Fitting a nanobody to the helices of a HEPN protein

An arginine on one of the target's helices reaches out to the backbone of a nanobody's CDR3 loop. It belongs to a HEPN domain-containing protein from Cytophagales, at a mostly helical site where leucines lie among glutamates and other polar residues. All structures and binding effects here are computed, not measured.

The target sequence: MSGNVYTYMLLAEECLRDARYLLQNESYRSATVRAYYAYFDAVRALLATKNISSKSHSSIKMLFGEHFVQTGIFERADAKDFHKLFLLRQNSDYDADEEITELDAQDAVETASEFILQVEAYLRQTNFVS

The starting nanobody (VHH) sequence: DVQLVESGGGLVQPGGSLRLSCAASGFTISDYTMGWFRQAPGKEREFIGAIFRSGRVAFYAVSEKGRFTISRDNSKNTLYLQMNSLRPEDTAVYYCAALSPNAVRLLDVDYWGQGTLVTVSS

Predicted structure:
């Protein structure tokens, strides 16, 4: 169990580092995609604490809301941030004409960074990491 | 040069309250995730909680969330830890910290304060 939690957090950290490198190199579209996956993998780590997994992005979003937001462990703003990043990833993958600005990418990376640190704090509170 | 200076520590009776301050110079605290840590005698340094750049706060333990409050005053460039309902096991040296701007972990600390001693004793 805790092995899966650690694995997802390591993947989240890797994605965040990649997002920061892409942002620094003005690859804004790619940076937002990596920021989304950093957030997504951190949510998978949270769900793994409850023995919940899914391959579906929509299911992961719904389960995060159900198990961590509606319960008050995380805030409604965290669910809104997740949805915002999901939409940015979707637009980056499917709509080449939609511009991803530097400000959009900066906001996405900052949002993912803050969330990952909050998830680490929670995992330490609940003894899933040391 | 960057400097973090804690103050407000001292001796307090069980059930009492203290407010710790951390004055920052050489950087703007609202640009950093700022944290409070403590180290009890003979123990490893432990994370208490953090205030993120957004102003949002996270704590290590539920009981700490109920007794401790982290805040900042950007006009004074100062971080605060309000501690209520203090217990003997809260006796420790308390440190403020500025995390790396690119931190991916809570222990990615760029700057530590020198610490302020809090003793909770009858």
């Amino acid at each position: 169990m805790s092995g899966n939690v650690y694995t997802y957090m390591l993947l989240a950290e890797e994605c965040l580092r990649d997002a920061r490198y892409l942002l620094q190199n003005e690859s804004y579209r790619s940076a937002t995609v990596r920021a989304y996956y950093a957030y997504f993998d951190a949510v998978r780590a949270l769900l793994a604490t409850k023995n919940i997994s899914s391959k579906s992005h929509s299911s992961i979003k719904m389960l995060f809301g159900e198990h961590f937001v509606q319960t008050g462990i995380f805030e409604r703003a965290d669910a809104k941030d997740f949805h915002k990043l999901f939409l940015l990833r979707q637009n980056s993958d499917y709509d080449a004409d939609e511009e991803i600005t530097e400000l959009d990418a900066q906001d996405a990376v900052e949002t993912a960074s803050e969330f990952i640190l909050q998830v680490e704090a929670y995992l330490r509170q609940t003894n899933f990491v040391s | 040069d960057v400097q973090l200076v804690e103050s407000g520590g001292g001796l307090v009776q069980p059930g009492g309250s203290l407010r710790l301050s951390c004055a920052a110079s050489g950087f703007t605290i609202s640009d950093y995730t700022m944290g409070w840590f403590r180290q009890a005698p003979g123990k490893e340094r432990e994370f208490i909680g953090a205030i993120f750049r957004s102003g949002r706060v996270a704590f290590y333990a539920v009981s700490e969330k109920g007794r401790f409050t982290i805040s900042r005053d950007n006009s004074k460039n100062t971080l605060y830890l309000q501690m209520n309902s203090l217990r003997p096991e809260d006796t420790a040296v308390y440190y403020c910290a500025a995390l790396s701007p690119n931190a991916v972990r809570l222990l990615d600390v760029d700057y530590w304060g020198q610490g302020t001693l809090v003793t909770v004793s009858s």

Numbering runs sequentially along each chain, without an antibody scheme, making that arginine the target's Arg20. Each trial makes one or more replacements in the working design, the best binder so far, and only improvements carry forward.

1. How would A103W change the interaction, given that the binder's Ala103, in CDR3, hydrogen-bonds through its backbone to the target's Arg20? It is predicted to weaken it greatly. The variant has no reliable placement on the target, perhaps because tryptophan's large ring cannot fit where the loop comes so close.

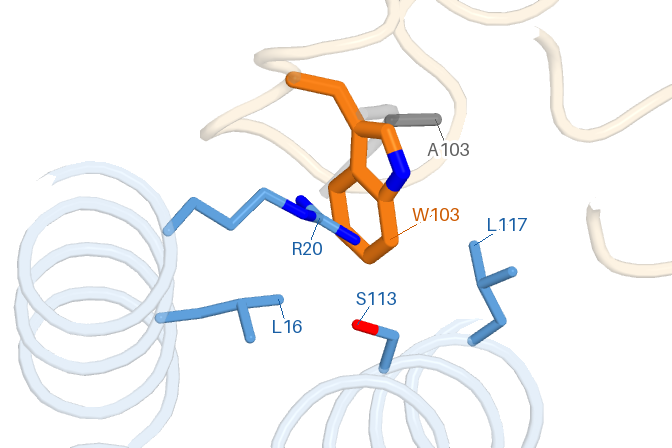
A103W is shown with the old side chain gray, the new one orange, and the target's Leu16, Arg20, Ser113 and Leu117 blue. These views use one predicted model apiece and draw its polar contacts as dashes; some don't hold up in repeat predictions, and the text doesn't count them.

2. What is the likely effect of N102E, where the binder's Asn102, also in CDR3, rests against the target's Arg20 and makes a backbone hydrogen bond to it? A predicted gain in binding, so Glu102 joins the working design. The hydrogen bond stays while the packing drops away. A negative charge near arginine may help, though no salt bridge appears.

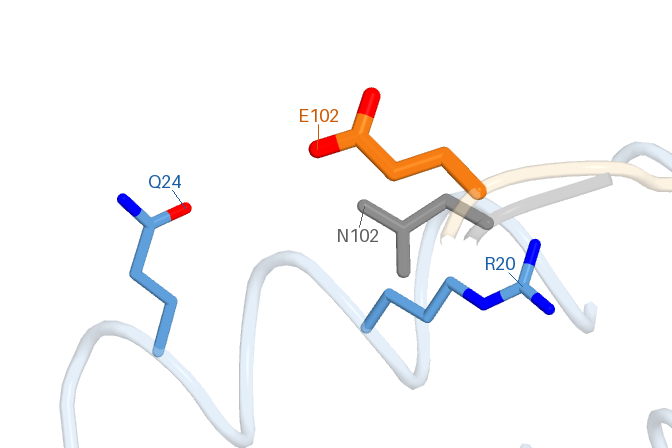
N102E is shown beside the target's Arg20 and Gln24.

3. Is A103D favourable or unfavourable, placing another acid in CDR3 where alanine's backbone bonds to the target's Arg20? Strongly unfavourable, by prediction. No dependable bound structure emerges, suggesting that any attraction to arginine cannot make up for a larger side chain here.

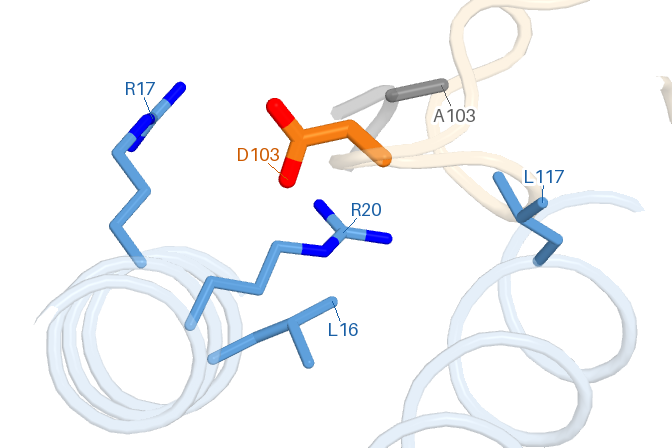
A103D is laid onto the earlier design's pose, near the target's Leu16, Arg17, Arg20 and Leu117.

4. Is binding impaired by A103T, a modest, uncharged enlargement of the same alanine beside the target's Arg20? Yes, predicted binding is severely impaired. Again the nanobody cannot be placed with confidence. With aromatic, acidic and small polar replacements all failing, lack of room is the simplest inference.

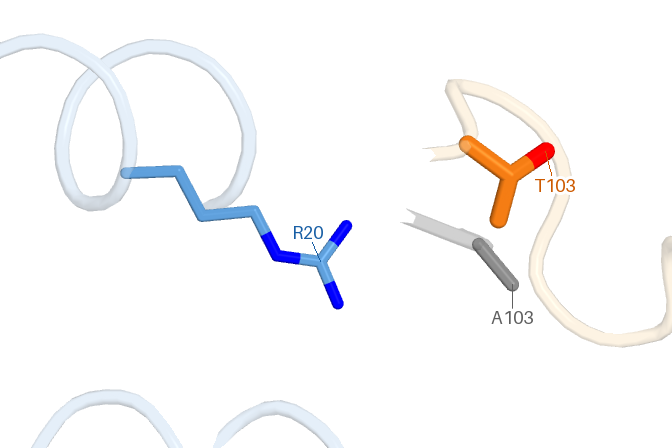
A103T is shown with the target's Arg20.

5. Does F52I outperform the working design, whose Phe52 in CDR2 lies against the target's Glu114, Leu117 and Gln118? No, it is predicted to fall far short. Ile52 reaches only Glu114, and the binder's Phe59 takes over Leu117 and Gln118. The binder's Ser54 loses its hydrogen bond to Glu114, and its Arg56 loses links to the target's Asp78 and Gln118. CDR2 seems to shift, though these losses alone may not explain the drop.

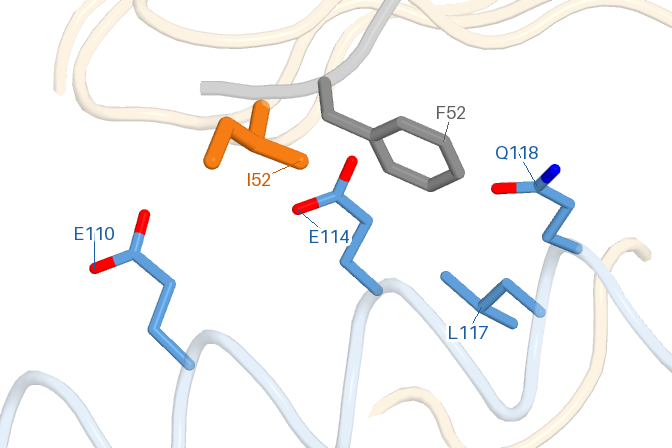
F52I is shown with the target's Glu110, Glu114, Leu117 and Gln118.

6. How would F52V with L107W change the interaction? The first removes the same ring from the target's Glu114, Leu117 and Gln118, and the second replaces a CDR3 leucine that grazes the target's Arg124. Together they are expected to weaken it. Val52 touches only Glu114, Trp107 leans on Arg124, and the binder's Phe59 covers the target's Leu117, Gln118 and Ala121. The binder's Arg53, Ser54 and Arg56 lose polar contacts, but this trial alone cannot separate the replacements.

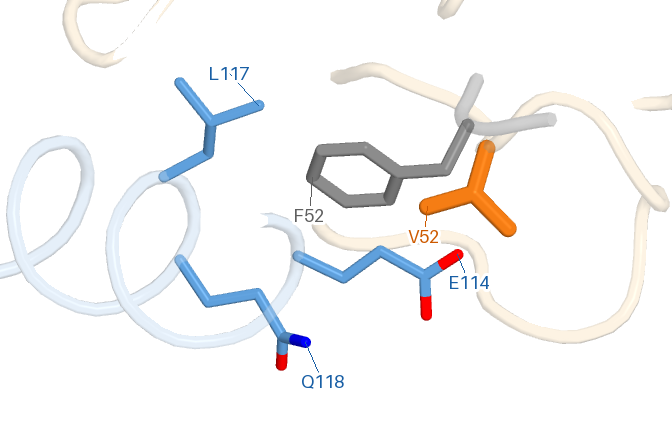
F52V is shown with the target's Glu114, Leu117 and Gln118.

7. What is the likely effect of S54G with P101D? The binder's Ser54, in CDR2, hydrogen-bonds to the target's Glu114, while the backbone of its Pro101, in CDR3, bonds to the target's Arg20. The prediction is a large loss in binding, with no trustworthy complex. Adding glycine and removing proline can each loosen a loop, so either could be responsible.

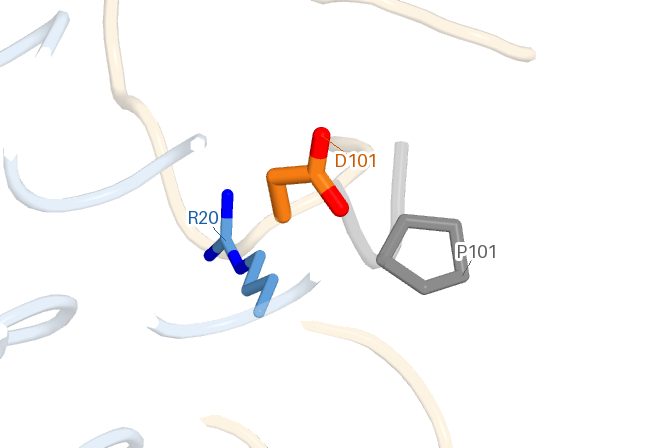
P101D is laid onto the earlier design's pose, beside the target's Arg20.

8. Is V104Y favourable or unfavourable, where the binder's Val104 in CDR3 nestles against the target's Glu13, Leu16 and Arg17? It is computed to be very unfavourable. Tyrosine skims those residues and the target's Arg20, Ile116, Leu117 and Glu120 without settling against any, and the binder's Arg105 stops packing against Glu13. The ring is probably too large to seat here.

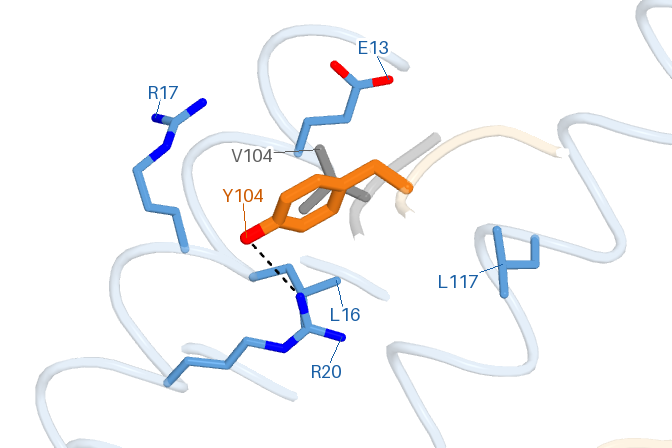
V104Y is shown among the target's Glu13, Leu16, Arg17, Arg20 and Leu117.

9. Is binding impaired by V104A, which trims that valine where it meets the target's Glu13, Leu16 and Arg17? Yes, modelled binding is impaired. Alanine retains only Glu13, and the binder's Arg105 ends up near the target's like-charged Arg124. Unfilled space and repulsion may both contribute.

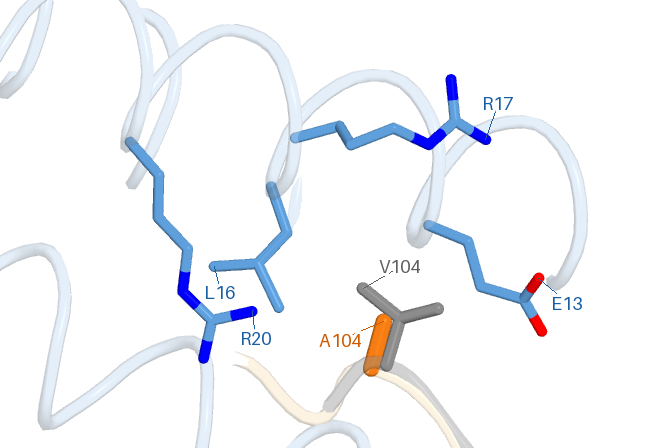
V104A is shown with the target's Glu13, Leu16, Arg17 and Arg20.

10. Does F52R outperform the working design, putting a positive charge where phenylalanine contacts the target's Glu114, Leu117 and Gln118? No, its predicted binding is much poorer. Arg52 touches only Glu114, forming a salt bridge, while the binder's Phe59 picks up Leu117. The binder's Arg56 loses its bond to Gln118, and its Tyr60 leaves the target's Gln125. The new charge pair apparently cannot pay for putting arginine in a partly hydrophobic spot.

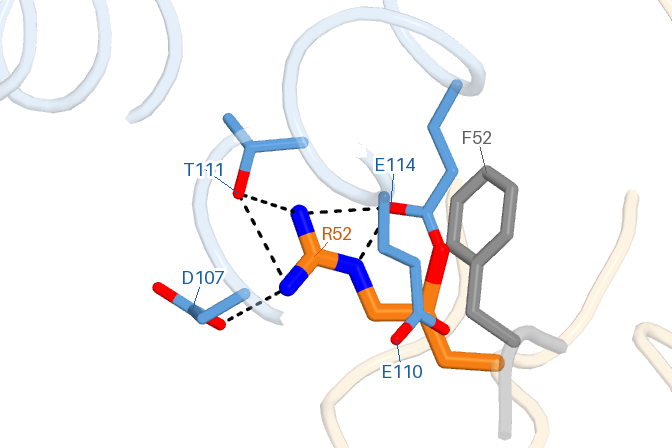
F52R is shown with the old binder laid onto the new pose, near the target's Asp107, Glu110, Thr111 and Glu114.

11. How would V104T with D108E change the interaction? In the binder's CDR3, Val104 touches the target's Glu13, Leu16 and Arg17, while Asp108 has no lasting contact. The pair is predicted to weaken binding. Thr104 keeps Glu13 and Leu16, and Glu108 finds no steady partner. The binder's Leu99 gains the target's Leu117, but its Arg56 and Tyr60 lose the target's Gln118 and Gln125, respectively. Neither replacement can be singled out.

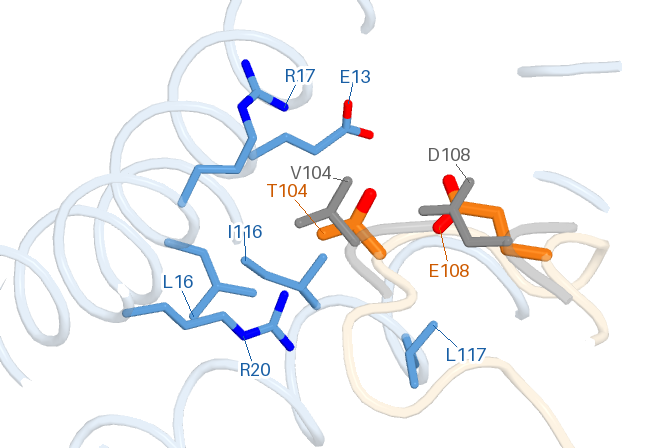
The V104T, D108E variant is shown with the target's Glu13, Leu16, Arg17, Arg20, Ile116 and Leu117.

12. What is the likely effect of A103Y with L106D? The binder's Ala103 bonds to the target's Arg20, and its Leu106, further along CDR3, covers the target's Leu117, Glu120 and Ala121, with a backbone hydrogen bond to Glu120. A large loss in binding is expected, and no convincing bound arrangement appears. Tyrosine may crowd the loop, aspartate may repel Glu120, or both.

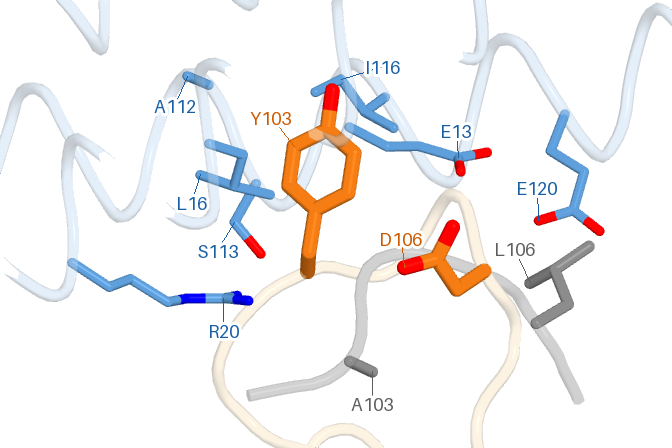
L106D and A103Y are laid onto the earlier design's pose, among target residues including Leu16, Arg20, Ile116 and Glu120.

13. Is F52V alone favourable or unfavourable, taking the ring away from the target's Glu114, Leu117 and Gln118? Neither: it is predicted to be about neutral, so Phe52 stays. Val52 keeps Glu114, and the binder's Phe59 covers the target's Leu117, Gln118 and Ala121, perhaps compensating. The same polar bonds vanish as with isoleucine, so the contacts hardly explain why valine fares so much better. The comparison with trial 6 points to L107W as the costly part of that pair.

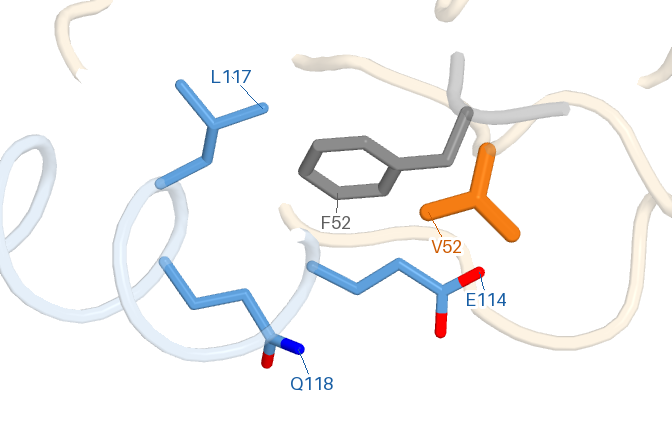
F52V alone is shown with the target's Glu114, Leu117 and Gln118.

14. Is binding impaired by L106V, which shortens the leucine lying on the target's Leu117, Glu120 and Ala121? Not at all: predicted binding is enhanced, and Val106 enters the working design. It keeps Ala121 and the backbone bond to Glu120, while the binder's Leu99 takes up Leu117. The binder's Arg56 and Ala103 lose their hydrogen bonds, and its Val104 leaves the target's Leu16. A smaller hydrophobic side chain may let CDR3 settle more comfortably.

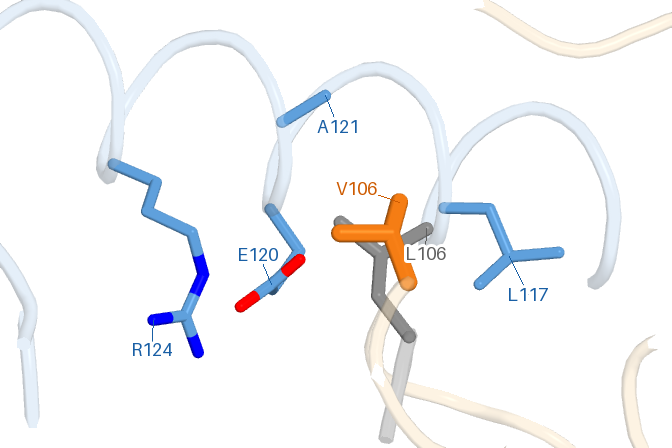
L106V is shown with the target's Leu117, Glu120, Ala121 and Arg124.

15. Does L107T outperform the working design, whose Leu107 now rests against the target's Arg124? No, they are predicted to bind alike, and leucine stays. Threonine only brushes Arg124, and the binder's Tyr60 loses the target's Gln125, suggesting that neither contact is essential.

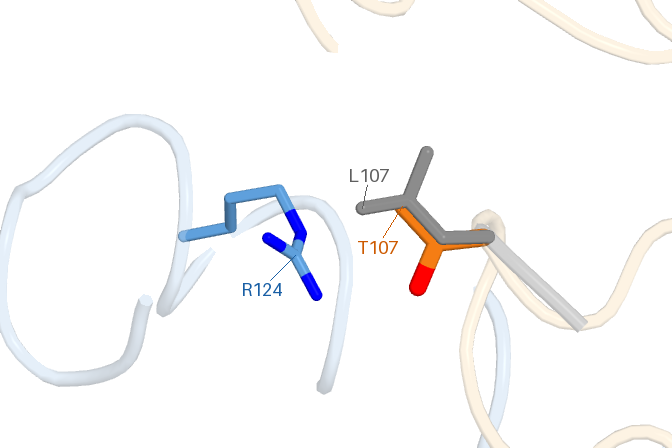
L107T is shown beside the target's Arg124.

16. How would L107E change the interaction, putting an acid where leucine meets the target's Arg124? It is predicted to weaken it. Glutamate makes only glancing contact, with no salt bridge. The binder's Phe52 loses the target's Leu117, and its Tyr60 loses the target's Ala121 and Gln125. Since threonine is tolerated, the cost may come from an unpaired charge or these wider shifts.

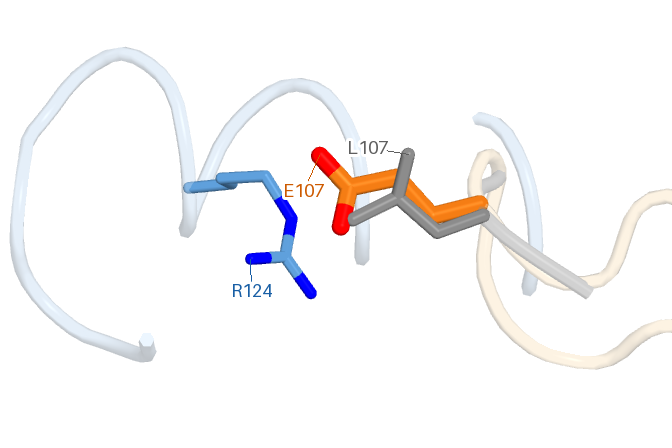
L107E is shown beside the target's Arg124.

17. What is the likely effect of V57G with V104T? The binder's Val57, in CDR2, makes no persistent contact, while its Val104 now sits against the target's Glu13 and Ile116. A gain in binding is predicted, and both replacements are kept. Thr104 preserves that packing and adds a hydrogen bond to Glu13. The binder's Arg56 gains a salt bridge to the target's Glu114, and its Phe59 covers the target's Leu117 and Gln118, as its Phe52 and Tyr60 give up packing. Glycine may let CDR2 rearrange, and threonine adds a hydroxyl to valine's shape. Neither earns sole credit, especially as V104T belongs to a losing pair in trial 11.

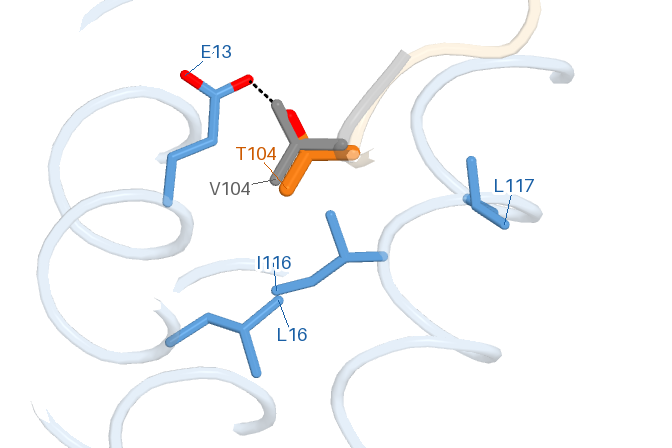
V104T is shown with the target's Glu13, Leu16, Ile116 and Leu117.

The best design carries V57G, N102E, V104T and L106V. It is predicted to bind far better than the starting nanobody, and its interface is modelled with confidence.

Its sequence: DVQLVESGGGLVQPGGSLRLSCAASGFTISDYTMGWFRQAPGKEREFIGAIFRSGRGAFYAVSEKGRFTISRDNSKNTLYLQMNSLRPEDTAVYYCAALSPEATRVLDVDYWGQGTLVTVSS

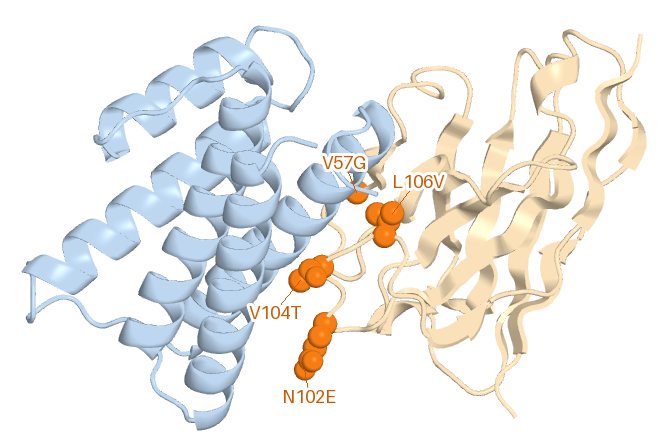
The final complex is shown with the target pale blue, the binder pale orange, and side chains that differ from the start as orange spheres.

What does this target want from a binder? The predictions favour a CDR3 of compact side chains, with backbone hydrogen bonds to the target's Arg20 and Glu120. That means glutamate at binder position 102 near Arg20, alanine at 103, a valine-sized residue at 104 against the target's Glu13 and Ile116, and valine at 106 over the target's Ala121. Threonine at 104 is favoured only in the combination that includes Gly57 and Val106.

Around that core, the best design pairs its Arg53, Arg56 and Arg105 with the target's acids: Glu110 for the first, Asp81 and Glu114 for the second, and Glu13 for the third. Its Ser54 also bonds to Glu114, while its Phe52, Phe59 and Leu99 supply hydrophobic cover around the target's Leu117 and Gln118.

In the binder, the predictions argue against enlarging Ala103, against tyrosine or alanine at 104, isoleucine or arginine at 52, and glutamate or probably tryptophan at 107. S54G, P101D and L106D appear only in losing pairs, so their individual costs remain unknown. An opposite charge nearby is not enough to recommend a replacement, since the side chain must also suit the space it enters.